The target is an EthD domain-containing protein from Pseudonocardiaceae.

Target sequence: MIKYIALYRRPSDPDFDARYLASHLPLVAKTPGLVRTELGRVTRTYLPGFLGDAEPHLIAEMYFESHESMRAALRTPEWKAAGENLAEIGGIELVAMFAAEILDYSAPDADR

Starting nanobody, numbered sequentially along the chain: QVQLQESGGGLVQPGGSLRLSCAASGRLSGAAAASWFRQAPGKEREFVAVASWTFKLTFYADSVQGRFTVSRDDAKNTVYLQMNSLKPEDTAVYYCAIYRPPGSPTDASYWGQGTQVTVSA

None of these binders has been made or assayed, so all structures and binding effects are predictions.

## Trial 1: Thr54Arg

Thr54Arg changes a binder CDR2 residue that has no consistent contact with the target. The replacement is computed to be unfavorable, so the starting design remains the template, the best design so far. The variant cannot be placed reliably on the target, and the contacts do not say why.

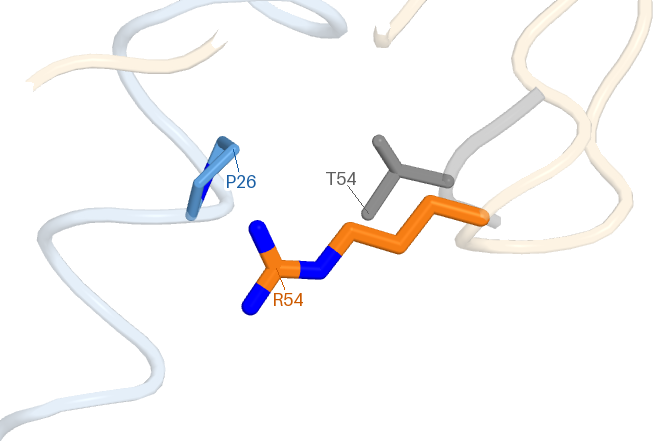
Thr54Arg near target Pro26, with the old side chain gray, the new one orange and the target blue. In every panel, a dashed line is a polar contact in that particular model; the text goes by what most predictions agree on, which may be fewer bonds.

## Trial 2: Ser109Tyr

In CDR3, Ser109Tyr replaces a serine that only grazes target Arg19. Predicted binding is weaker, and the serine stays. No dependable pose emerges; the ring may be too bulky for this edge of the interface.

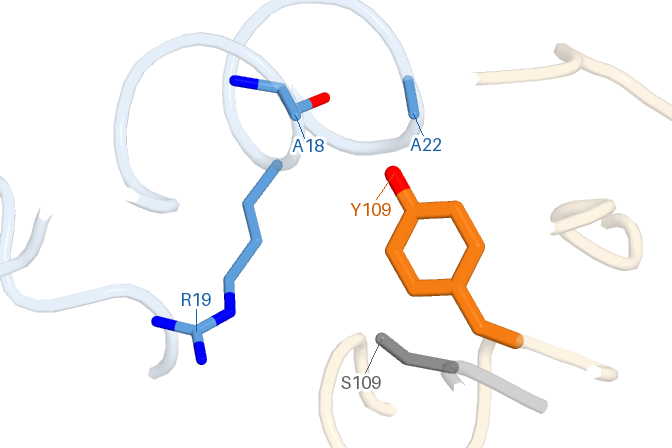
Ser109Tyr beside target Ala18, Arg19 and Ala22.

## Trial 3: Pro105Gly

Pro105Gly removes a CDR3 proline with no lasting target contact. The calculation favors it, and it enters the template. The glycine finds no partner either, and binder Pro102 loses contact with target Pro26. A freer backbone might help the loop settle, but the contacts do not explain the gain.

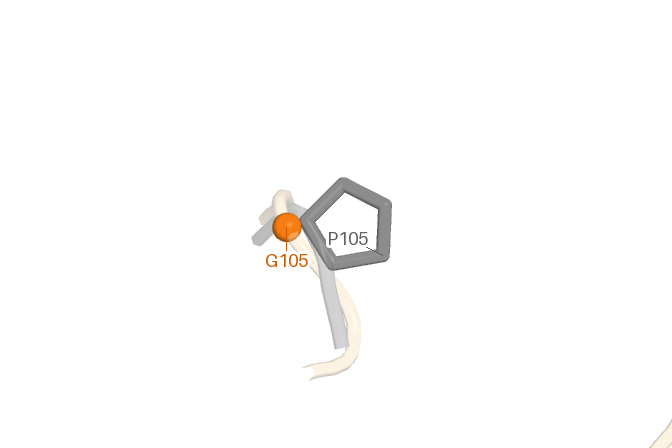
Pro105Gly, with no target residue close enough to draw.

## Trial 4: Ala32Asp

Ala32Asp alters a CDR1 alanine resting against target Ala22. The predicted loss is large, and the template keeps alanine. The variant has no well-defined binding mode, plausibly because a carboxylate would have to shed water beside a methyl group that offers nothing in return.

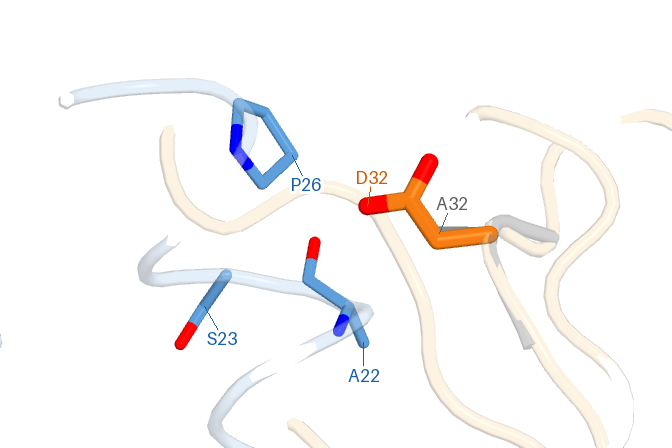
Ala32Asp laid onto the earlier design's pose, near target Ala22, Ser23 and Pro26.

## Trial 5: Leu57Ile and Tyr99Phe

Leu57Ile changes a CDR2 contact with target Leu21, while Tyr99Phe changes a CDR3 ring lying against target Ala18, Arg19 and Ala22. Together they give a predicted gain, and both carry forward. Ile57 still meets Leu21, and Phe99 keeps Ala18 and Arg19 but not Ala22. The tyrosine's hydrogen bond to target Asp15, seen in the starting design, is already absent before this trial, so its hydroxyl may be dispensable. Neither replacement can be credited alone.

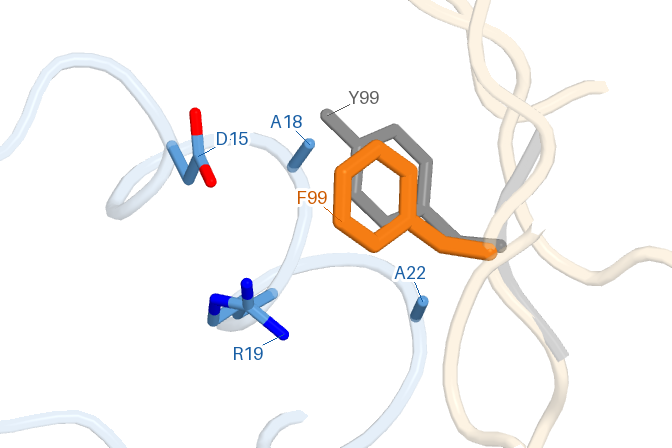
Tyr99Phe among target Asp15, Ala18, Arg19 and Ala22.

## Trial 6: Ala33Phe and Pro101Phe

Ala33Phe in CDR1 comes with Pro101Phe in CDR3. The alanine sits against target Ala22, which the proline just brushes. The pair is strongly disfavored by the calculation and is dropped. No convincing complex results. Two new rings probably crowd the same stretch of target helix, though either could be responsible.

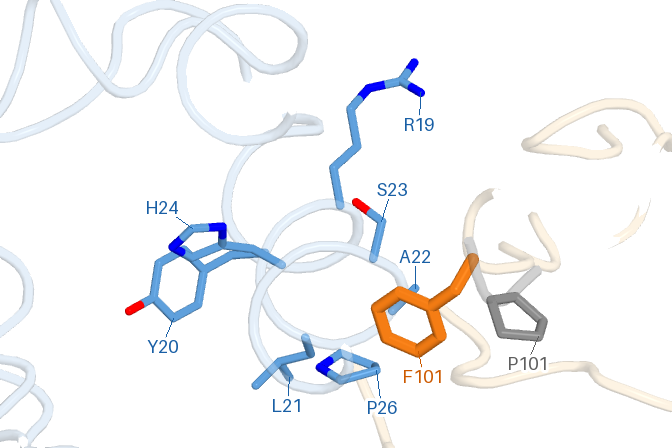
Pro101Phe laid onto the earlier design's pose, with target Arg19 through His24 and Pro26.

## Trial 7: Phe59Arg and Pro102Leu

Phe59Arg replaces a CDR2 ring touching target Asp17 and Arg41, and Pro102Leu replaces a CDR3 proline touching target Ser23, Pro26 and Leu27. Predicted binding is much weaker, so the template stands. The variant's placement is uncertain. Arginine may sacrifice ring packing and repel Arg41, or leucine may reshape CDR3; the trial cannot separate the two.

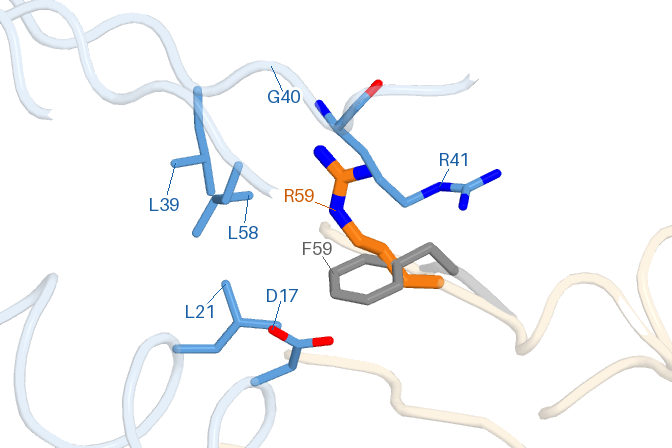
Phe59Arg laid onto the earlier design's pose, near target Asp17, Leu21, Leu39 and Arg41.

## Trial 8: Pro101Asp

Pro101Asp puts an acid where the binder's proline skims target Ala22. It is computed to be very unfavorable and is discarded. The aspartate makes only glancing contact with target Ala22 and Pro26. Both are nonpolar, so an uncompensated charge is a likely cost.

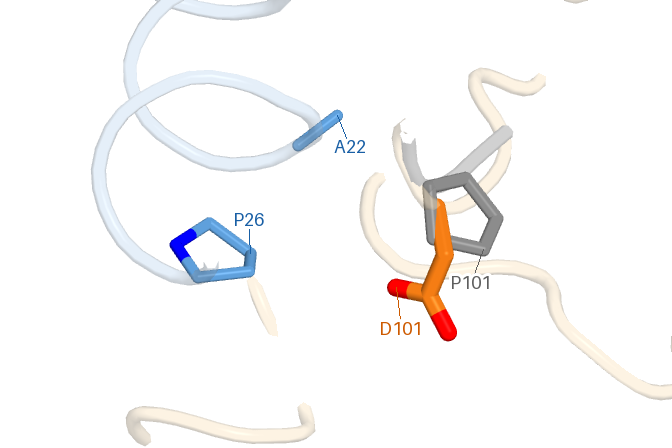
Pro101Asp beside target Ala22 and Pro26.

## Trial 9: Ala33Val

Ala33Val enlarges a CDR1 alanine that contacts target Ala22. Predicted binding is stronger, and valine joins the template. It reaches target Ala18 and Leu21 as well as Ala22, suggesting that a small branched side chain fills spare room against the helix. Elsewhere, binder Phe99 picks up target Asp15, while binder Ala32 and Phe47 lose target Ala22 and Pro14, respectively.

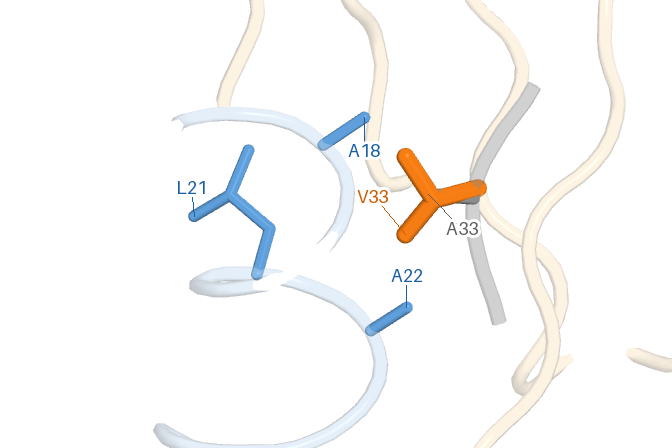
Ala33Val against target Ala18, Leu21 and Ala22.

## Trial 10: Thr58Ser

Thr58Ser trims a methyl group from a CDR2 residue with no regular target partner. The calculation is essentially indifferent, and threonine stays. Serine also makes no consistent contact, which probably explains the tolerance.

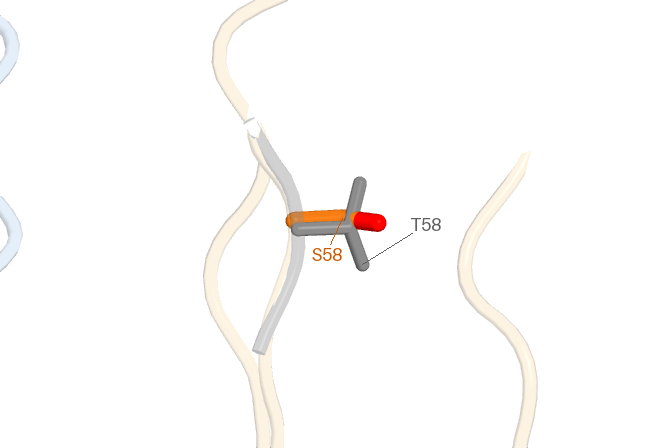
Thr58Ser, with no target residue near enough to show.

## Trial 11: Thr106Ser

Thr106Ser makes the same trim in CDR3, again at a residue without a stable target contact. Predicted binding is about the same, leaving the template unchanged. Serine does not engage the target either, so the methyl group seems to matter little.

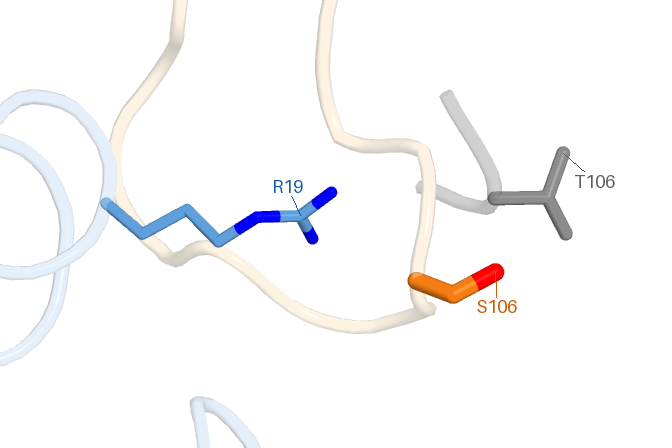
Thr106Ser near target Arg19, with the old binder laid onto the new pose.

## Trial 12: Phe99Ile

Phe99Ile replaces the binder ring that spans target Asp15, Ala18 and Arg19. The result is a large predicted loss, and phenylalanine is retained. The variant lacks a trustworthy pose. Since isoleucine is also hydrophobic, the ring's reach and flat face are probably what count.

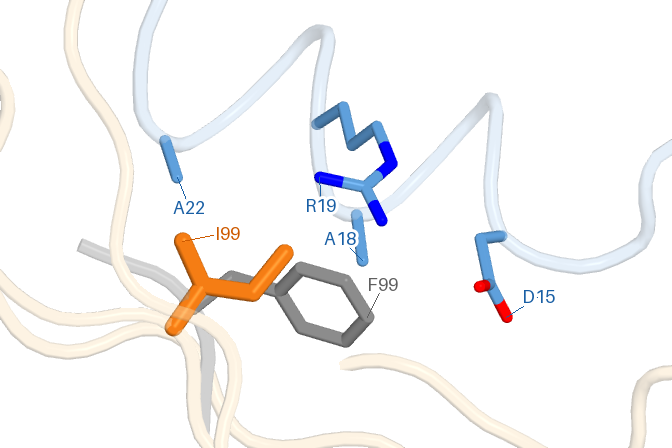
Phe99Ile with target Asp15, Ala18, Arg19 and Ala22.

## Trial 13: Pro101Ala and Asp107Val

Pro101Ala and Asp107Val both fall in CDR3. The proline lightly touches target Ala22, and the aspartate, salt-bridged to target Arg19 in the starting design, now has no persistent contact. The pair is computed to be favorable and enters the template. Ala101 lies against target Ser23 and Val107 against Arg19, while binder Pro102 loses target Ser23 and Leu27. Valine may suit the aliphatic stem of the arginine, and alanine may let the loop resettle, but their shares are unknown.

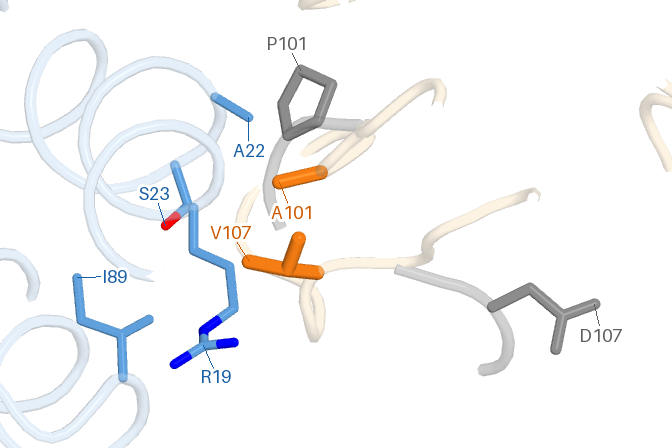
Pro101Ala and Asp107Val with target Arg19, Ala22, Ser23 and Ile89.

## Trial 14: Gly103Pro

Gly103Pro constrains a CDR3 position that has no regular contact with the target. It is computed to be roughly neutral and is not kept. The proline gains no partner, and although binder Val107 now reaches target Ser23, that brings no evident benefit.

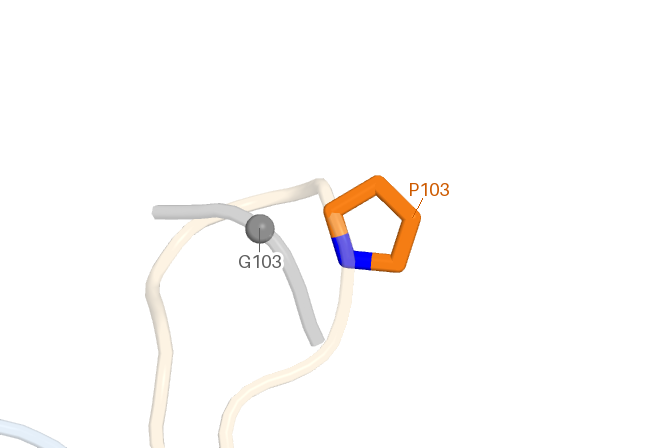
Gly103Pro, with no target residue within drawing range.

## Trial 15: Gly30Asp

Gly30Asp adds a charge at a CDR1 glycine lacking any sustained target contact. There is no clear predicted gain or loss, so glycine remains. The aspartate is likewise unengaged and presumably stays solvated, which would distinguish it from an aspartate at binder position 32.

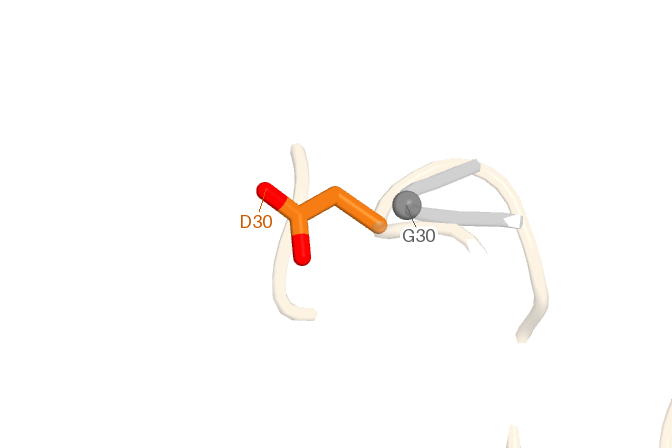
Gly30Asp, with no target residue close enough to appear.

## Trial 16: Thr106Ser

Thr106Ser returns on a template whose Thr106 now hydrogen-bonds to target Glu88. Predicted binding hardly changes, and threonine is kept. Serine makes the same bond, suggesting that the shared hydroxyl is all this contact needs.

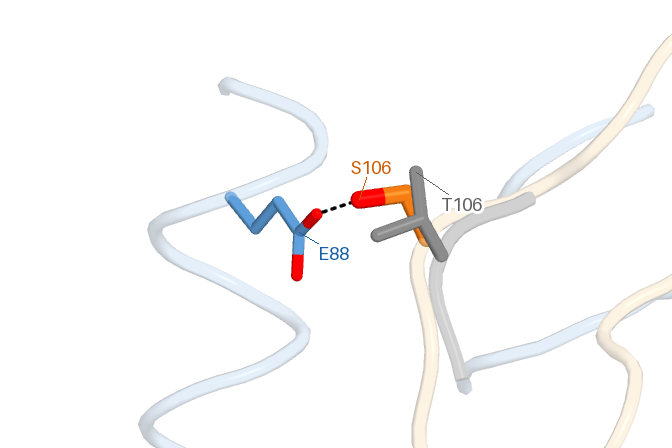
Thr106Ser beside target Glu88.

## Trial 17: Thr54Arg

Thr54Arg is repeated on the current template, where Thr54 still has no consistent target contact. This time it is computed to be about neutral, and it is not adopted. The arginine rests on target Pro26 without apparent benefit. The contrast with trial 1 suggests that its cost depends on the rest of the binder.

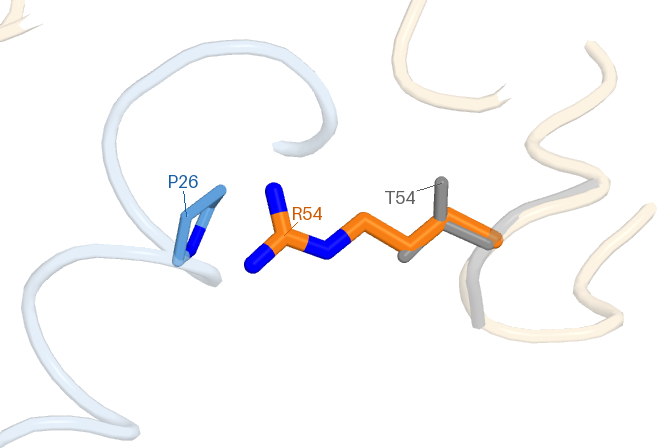
Thr54Arg next to target Pro26.

## What this target wants

The best design comes from trial 13 and carries Ala33Val, Leu57Ile, Tyr99Phe, Pro101Ala, Pro105Gly and Asp107Val. It is strongly favored over the start by the calculation, and its interface is predicted with confidence.

Final sequence: QVQLQESGGGLVQPGGSLRLSCAASGRLSGAAVASWFRQAPGKEREFVAVASWTFKITFYADSVQGRFTVSRDDAKNTVYLQMNSLKPEDTAVYYCAIFRAPGSGTVASYWGQGTQVTVSA

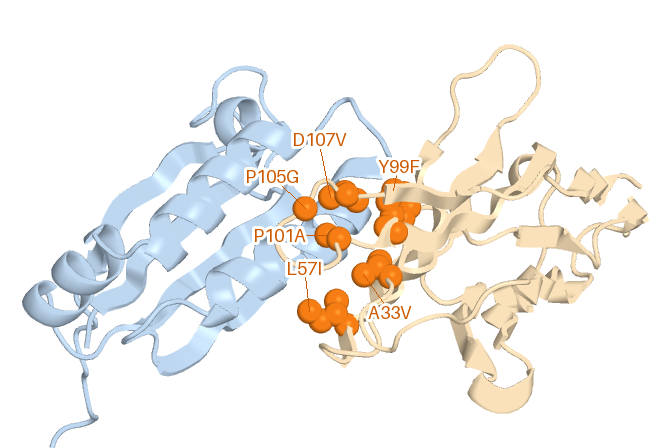
The final complex, with the target pale blue, the binder pale orange and side chains that differ from the start as orange spheres.

The predictions favor closely fitted, mostly nonpolar packing along the target's helical surface from Asp15 to Pro26. The clearest preferences are a small branched residue at binder position 33, against target Ala18, Leu21 and Ala22, and an aromatic ring at 99, against target Asp15, Ala18 and Arg19. In CDR3, they also favor glycine at 105 and, as a pair, alanine at 101 and valine at 107.

Around this core, binder Val50, Ser52 and Ile57 gather on target Leu21. Binder Phe55 covers target Leu25 and Pro26, binder Phe59 meets target Asp17 and Arg41, and framework Phe37 and Trp111 lie against target Asp15. Binder Arg45 and Asp62 form salt bridges with target Asp15 and Arg41, respectively. These contacts are modelled, but no trial isolates their value. At binder position 106, either threonine or serine supplies a hydroxyl for target Glu88.

The predictions argue against aspartate at binder position 32 or 101, isoleucine at 99 and tyrosine at 109. They also disfavor phenylalanines at both 33 and 101, and Phe59Arg combined with Pro102Leu. Extra peripheral contacts alone bring no predicted gain.